The target is an RsiV family protein from Eubacteriales.

Target sequence: QLNLPIFFKDSRYIRAISDNIKEQMRNQIKKDDTKSYFIDQDKDSPVKDFESINKYQDFYFNKNGNLVISFDEYEVAPGYMGAVEFVIPNKVIKRLR

Starting nanobody, numbered sequentially along the chain: QVQLQESGGGLVQAGGSLRLSCAASGNTASLLIYGWYRQAPGKEREFVAGIVEGGTLYADSVKGRFTISRDNAKNTVYLQMNSLKPEDTAVYYCAAGDDLLTFDYWGQGTQVTVSS

Folding the sequences together gives this model.
């Protein structure tokens, strides 16, 4: 969708956004133990942990002007979770300034 | 303490063109991203186009028809809208942010109406 993925050339953005997504995943699991994401798995798990978004990550801007990172089914969670997305708080982006 | 003022809206026939302007005032030196959103009656506001130093972004529905540009000397951003369709009818809002990945400031909106 994007002509130039200039937003993700800076590895600090990639790292900060990825860490925030993992924090959101952990918080969701704490609040609802039926939720599952590919994070913090046992060493012998058949599926790799989500570590990081990449510079061509699917994203959009929501109606409020916030960045939203989207993942397809199976990308970061088991199939019963469906497609998932994460709204990135402004404070995560503003810390990089 | 940024103010955004849109202008250039109006009535146009399908297939026609229109250019919107957005004048920024106040603490504009901190702005890193400008953009346009639109809201049709009964629908949620949606992203249309954005511009940063070094790049532009477009929603799929307008790609190839709309062009965002900016004139740094005038603190003004433009949306050139070509090949307009009735479904482009909406209030168009200028937006801006003081970081690359969020829009924090919003204009009042300008009406664009495309008749068939």
């Amino acid at each position: 969708q994007l002509n130039l993925p200039i937003f993700f050339k800076d590895s600090r953005y990639i790292r900060a956004i990825s860490d925030n997504i993992k924090e959101q995943m952990r918080n969701q699991i704490k609040k609802d133990d039926t939720k599952s994401y590919f994070i913090d798995q046992d060493k012998d798990s058949p599926v790799k942990d989500f570590e990081s978004i990449n510079k061509y990550q699917d994203f959009y801007f929501n109606k409020n002007g916030n960045l939203v990172i989207s993942f397809d089914e199976y990308e970061v969670a088991p199939g019963y979770m469906g497609a998932v997305e994460f709204v990135i708080p402004n404070k995560v982006i503003k810390r990089l300034r | 303490q940024v103010q955004l003022q849109e202008s250039g809206g109006g009535l146009v026939q399908a297939g026609g063109s229109l250019r919107l302007s957005c004048a920024a005032s106040g603490n504009t030196a901190s702005l890193l991203i400008y953009g346009w959103y639109r809201q049709a009656p009964g629908k949620e506001r949606e992203f249309v186009a954005g511009i940063v130093e070094g790049g532009t972004l477009y929603a799929d529905s307008v790609k190839g028809r709309f062009t965002i540009s900016r004139d740094n000397a005038k603190n003004t951003v433009y949306l050139q809208m070509n090949s307009l369709k009735p479904e482009d009818t909406a209030v168009y809002y200028c937006a801006a942010g003081d970081d690359l990945l969020t829009f924090d400031y919003w204009g009042q909106g300008t009406q664009v109406t495309v008749s068939s």

The structures and effects described here come from a computational model and have not been checked by experiment.

The first mutant combines L31I in CDR1 with D98E, D99E and T102L in CDR3, and predicted binding goes down. In the starting nanobody, Asp98 and Asp99 form salt bridges to the target's Lys94, Asp98 also pairs with Arg97, Thr102 rests on Asn90, and Leu31 has no lasting contact. The mutant cannot be placed reliably, so no single substitution can be blamed.

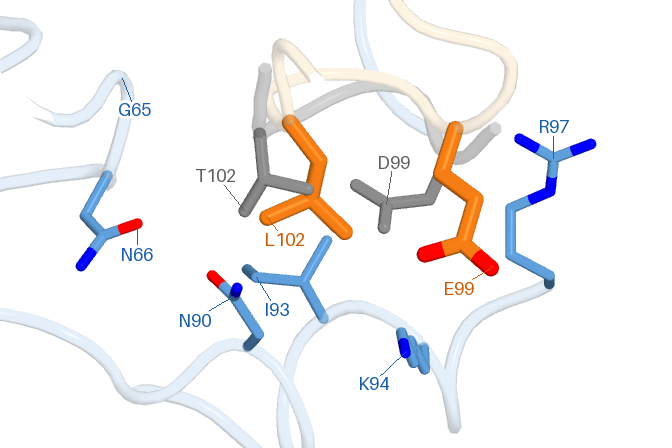
T102L and D99E near the target's Asn90, Ile93, Lys94 and Arg97, with old side chains gray, new ones orange and target residues blue. The close-ups each come from a single predicted structure, whose polar contacts are dashed; the text follows the consensus of the predictions, so the two can differ.

According to the model, L32R in CDR1 leaves binding about the same. Neither side chain engages the target steadily. A few polar contacts drop out elsewhere, including Asp98's bridge to the target's Lys94, at no evident cost. The starting sequence remains the working design.

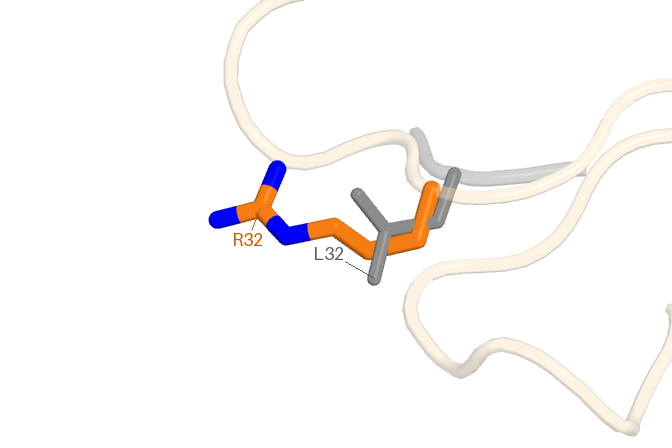
L32R, with no target residue close enough to draw.

Following D99T, the modelled complex is more stable. Threonine gives up the salt bridge to the target's Lys94 and lies against that residue instead, while still touching Ile93 and Arg97. A compact, uncharged side chain probably suits a surface made of isoleucine and the aliphatic stems of basic residues. This becomes the working design.

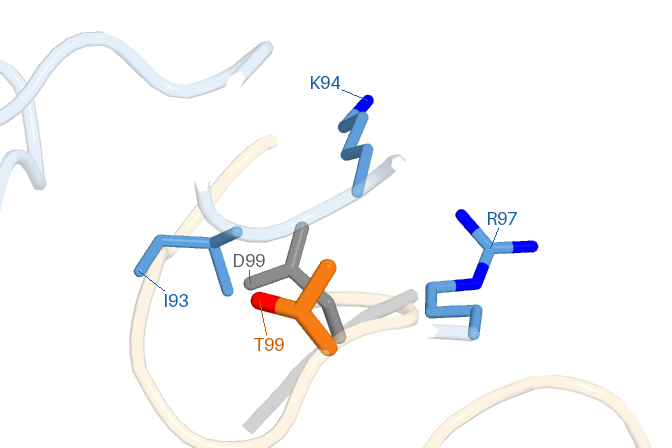
D99T beside the target's Ile93, Lys94 and Arg97.

Our model suggests that T99W hinders recognition of the target. Tryptophan still meets the target's Ile93 and Lys94 but misses Arg97, and the binder also loses the contacts of Asp98 with Lys94 and Leu57 with Leu2. The indole may be too large to sit here without shifting its neighbours, so Thr99 stays.

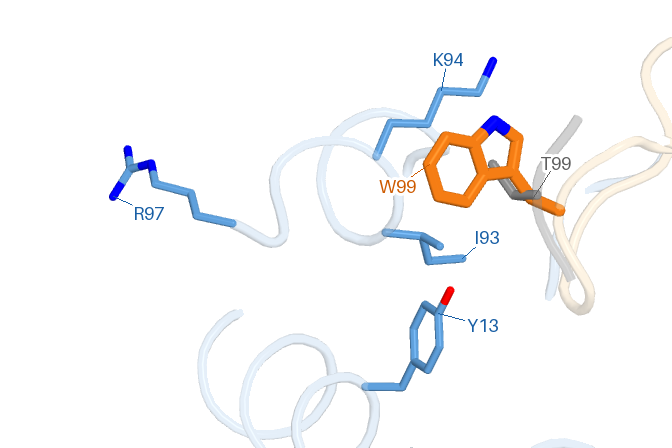
T99W among the target's Tyr13, Ile93, Lys94 and Arg97.

With T102S, predicted binding stays put. Thr102 leans on the target's Asn90 and Ile93, whereas serine only grazes Phe61, Gly65 and Asn90. The binder's Ile33 also leaves Phe7. The threonine methyl apparently contributes little, and the substitution is not kept.

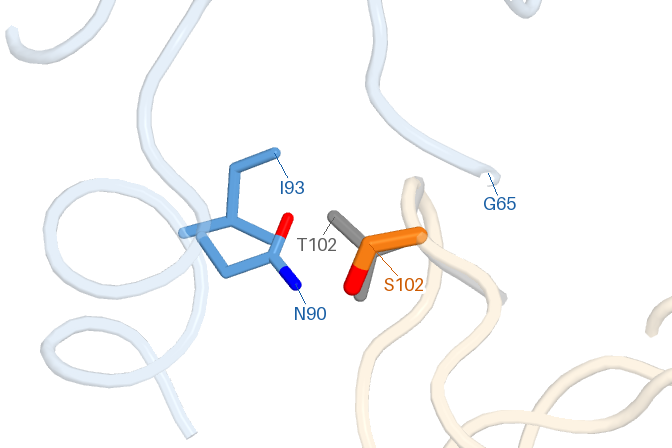
T102S near the target's Gly65, Asn90 and Ile93.

According to the model, G55V with L57W, both in CDR2, decreases binding. Val55 reaches the target's Phe7, where glycine only brushed Ile6. But Leu57 covered a hydrophobic patch of Leu2, Leu4, Phe7 and Phe61, and tryptophan meets only Phe59, while the binder's Ile33 loses Phe7. Added bulk may unseat the loop, though either substitution could be responsible. Both are dropped.

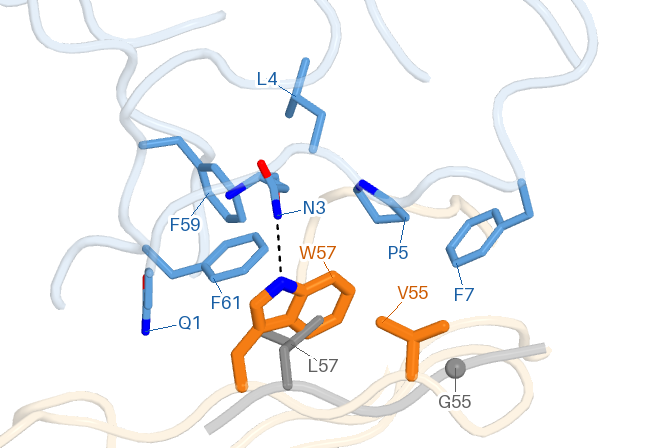
L57W and G55V near the target's Leu4, Phe7, Phe59 and Phe61.

Following V52I and Y58W in CDR2 with D98P and L101R in CDR3, the predicted complex is far less stable. No dependable pose emerges. Previously Val52 touched the target's Phe7, Tyr58 skimmed Leu2, Asp98 paired with Lys94 and Arg97, and Leu101 nestled among Phe7, Phe8, Tyr13, Leu67 and Ile93. Arginine in that greasy pocket is a natural suspect, but this discarded mutant cannot isolate it.

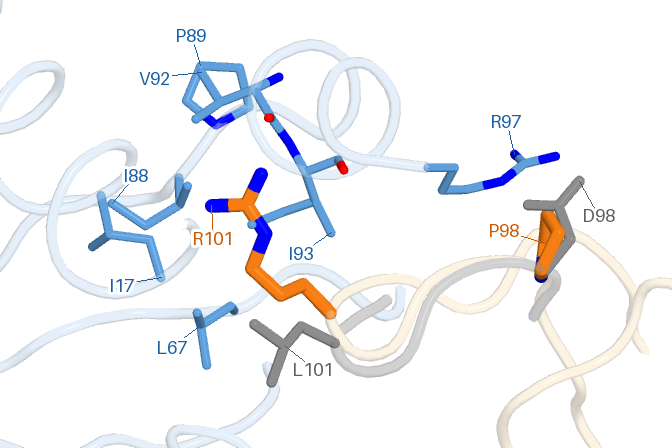
L101R and D98P laid onto the earlier design's pose, near the target's Leu67, Ile93 and Arg97.

Our model suggests that L57D severely hinders recognition. It finds no convincing arrangement of the two proteins, and here one substitution is responsible. The leucine lay on the target's Leu2, Leu4, Phe7 and Phe61, where a carboxylate would presumably shed water without finding a polar partner. Leu57 stays.

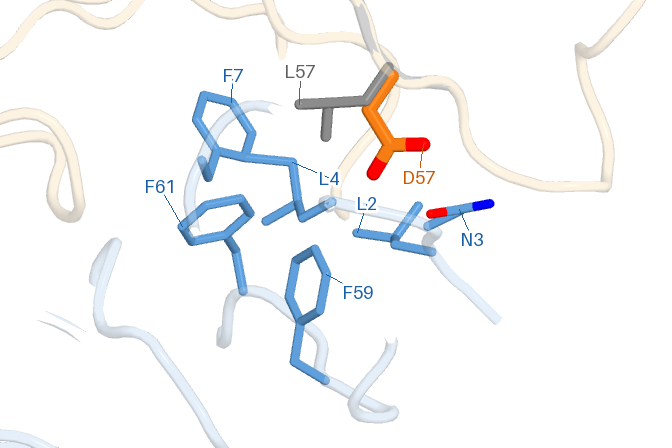
L57D laid onto the earlier design's pose, facing the target's Leu2, Leu4, Phe7 and Phe61.

With I33Y, G54A, L100Y and L101N, spread over all three CDRs, predicted binding goes down sharply. The pose is too uncertain to read new contacts. Ile33 had touched the target's Phe7, Gly54 had brushed Ile6, and Leu100 had rested on Tyr13. Polar asparagine seems ill suited to Leu101's hydrophobic pocket, although the other changes may share the blame. None is kept.

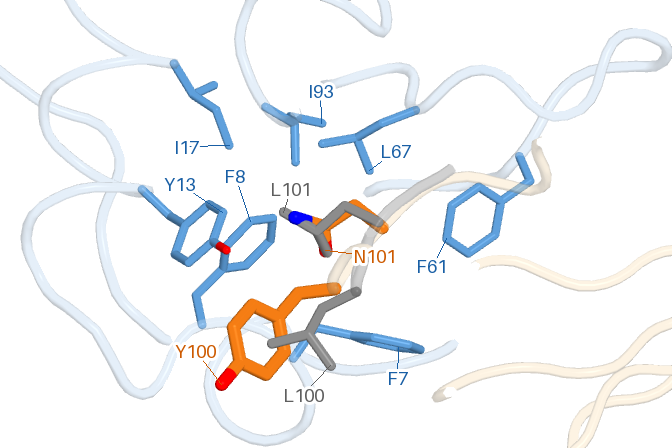
L101N and L100Y near the target's Phe7, Tyr13, Leu67 and Ile93.

According to the model, I33W decreases binding. This CDR1 position trades the target's Phe7 for Phe61, and the effects spread. The binder's Leu57 loses Phe7, Leu101 exchanges Leu67 for Phe61, and Thr102 meets Lys94 as Asp98 releases it. The large ring probably disturbs how the loops share the hydrophobic surface, and Ile33 is retained.

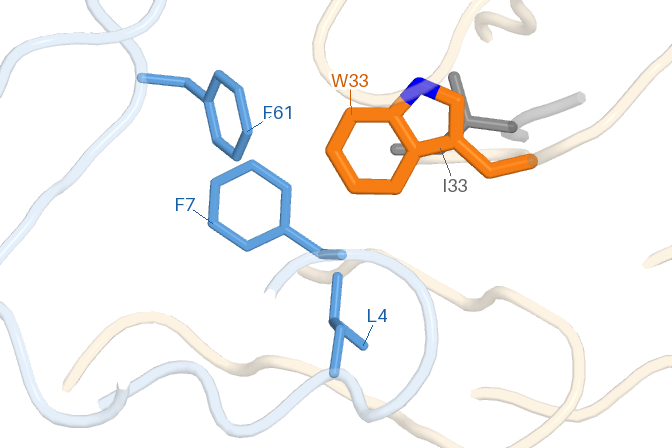
I33W beside the target's Leu4, Phe7 and Phe61.

Following D98E, the modelled complex is less stable. Glutamate keeps the salt bridge to the target's Arg97, but loses the bridge to Lys94 and the backbone hydrogen bond and packing with Arg97. The charge is unchanged, so the extra methylene presumably spoils the geometry. Asp98 stays.

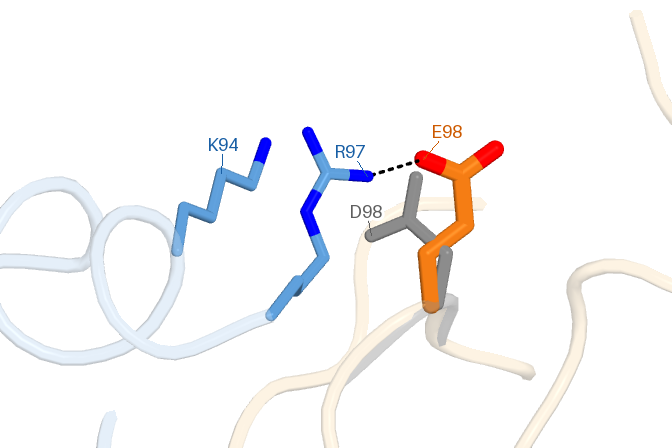
D98E with the target's Lys94 and Arg97.

Our model suggests that L101D hinders recognition. Aspartate stays against the target's Leu67 and Ile93 and gains a main-chain hydrogen bond with Leu67, but loses Phe7, Phe8 and Tyr13. The cost of placing a charge among nonpolar residues likely outweighs the new bond, and the working design keeps leucine.

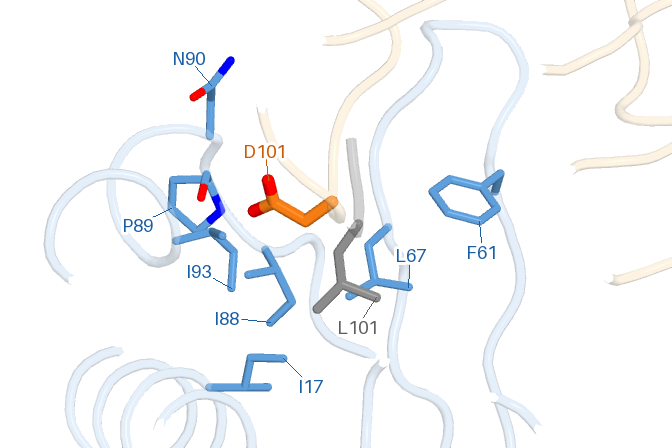
L101D near the target's Ile17, Phe61, Leu67 and Ile93.

With L32R and L100F, predicted binding goes up. Arg32 again has no steady partner, while position 100 moves from the target's Tyr13 to Phe7. Since L32R alone was neutral in an earlier background, phenylalanine is the likelier source of the gain, plausibly by fitting this aromatic cluster better. Both enter the working design.

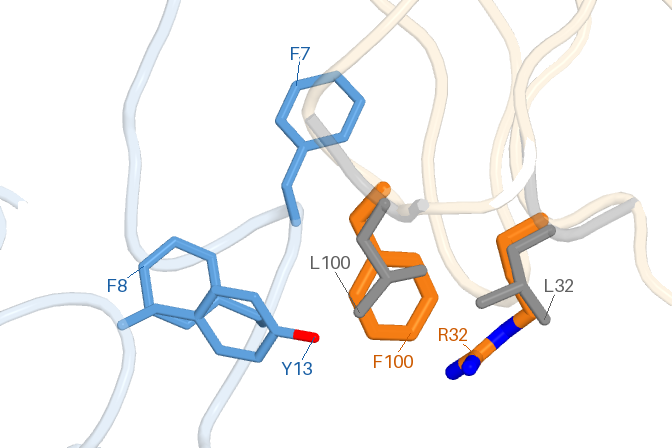
L100F and L32R, with the target's Phe7, Phe8 and Tyr13.

According to the model, G54D in CDR2 leaves binding essentially unaffected. Aspartate touches the target's Ile6, where glycine had no persistent contact, while the binder's Val52 slips off Phe7. The exchange seems to be an even one, and it is not carried forward.

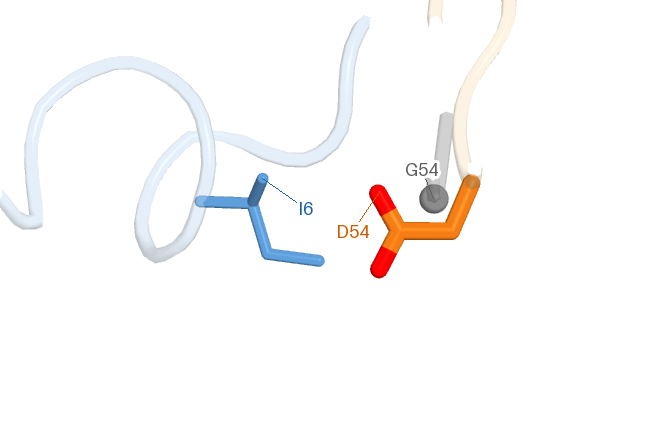
G54D next to the target's Ile6.

Following L57I, L101V, T102Q and D104Q, the predicted complex is more stable. Position 57 moves from the target's Leu2 and Phe7 to Phe59. Val101 gives up Phe7 and Phe8, keeps Leu67 and Ile93, adds Asn90, and makes the backbone bond to Leu67 seen with aspartate, now without a charge. Gln102 leaves Ile93 and hydrogen bonds to Asn66 and Asn90, while Gln104 forfeits a salt bridge to Lys94 and hardly makes contact.

Nearby, the binder's Thr99 gains a hydrogen bond to the target's Asn90 and Phe100 reaches Ile93, although Val52 and Trp106 each lose some packing. CDR3 appears to settle into a better fit, but the credit cannot be divided. All four substitutions join the working design.

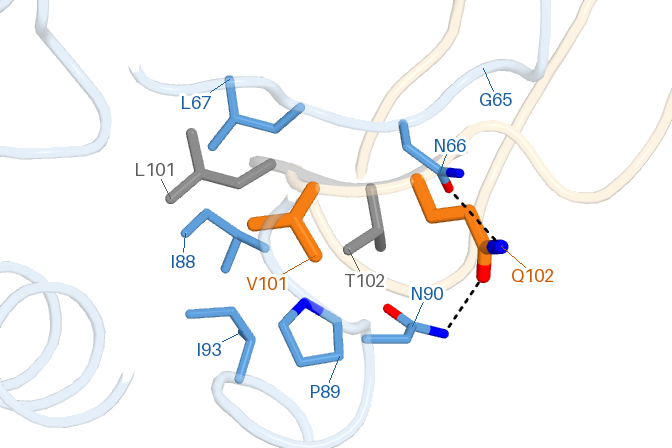
L101V and T102Q near the target's Asn66, Leu67, Asn90 and Ile93.

Our model suggests that E53Q and Y58L in CDR2, with T99V and F100D in CDR3, greatly hinder recognition. The CDR2 positions lose only glancing contacts. Val99, lacking a hydroxyl, cannot hydrogen bond to the target's Asn90 and retains just Lys94. Asp100 abandons Phe7, Tyr13, Ile17 and Ile93 for a salt bridge with Arg97. The binder's Val101 and Gln102 lose their bonds to Leu67 and Asn66. New contacts, including Asp98 with Lys94 and Val101 with Phe7, do not compensate. The CDR3 pair is the probable cause, and the mutant is set aside.

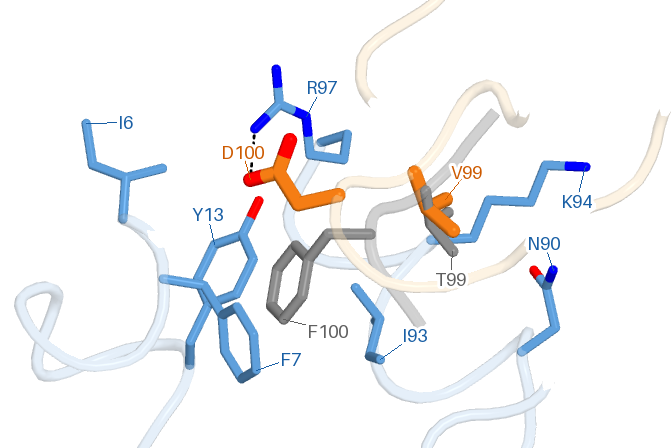
F100D and T99V near the target's Phe7, Tyr13, Asn90, Ile93 and Arg97.

The best design overall carries L32R, L57I, D99T, L100F, L101V, T102Q and D104Q. It is predicted to bind far better than the starting nanobody, with moderate confidence in the modelled interface.

Final sequence: QVQLQESGGGLVQAGGSLRLSCAASGNTASLRIYGWYRQAPGKEREFVAGIVEGGTIYADSVKGRFTISRDNAKNTVYLQMNSLKPEDTAVYYCAAGDTFVQFQYWGQGTQVTVSS

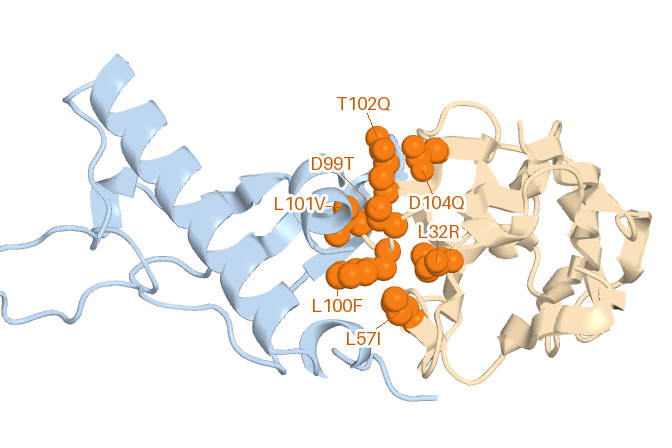
The whole final complex, with the target pale blue, the binder pale orange and side chains that differ from the start as orange spheres.

The predictions favor a binder whose CDR3 joins hydrophobic packing to neutral hydrogen bonds. They favor small, uncharged threonine at 99 against the target's helix at Asn90, Ile93 and Lys94, and phenylalanine at 100 among Phe7, Tyr13, Ile17 and Ile93. Position 101 suits an aliphatic side chain beside Leu67, and 102 suits a polar one, with glutamine reaching Asn66 and Asn90. The backbones of the binder's Val101 and Phe103 bond to the target's strand at Leu67 and Gly65.

Medium-sized aliphatic residues are favored at 33 and 57, over the target's Phe61 and Phe59. The framework also contributes, though it was never varied: the binder's Tyr37, Glu44 and Arg45 hold the target's Asn62 and Lys63, while Phe47 and Trp106 cover Phe61 and Gly65.

The predictions disfavor charge at 57 and 101, and probably at 100, as well as tryptophan at 33 or 99 and lengthening Asp98 to glutamate. Salt bridges to the target's Lys94 and Arg97 look tempting, but the best modelled complex has no steady one with either.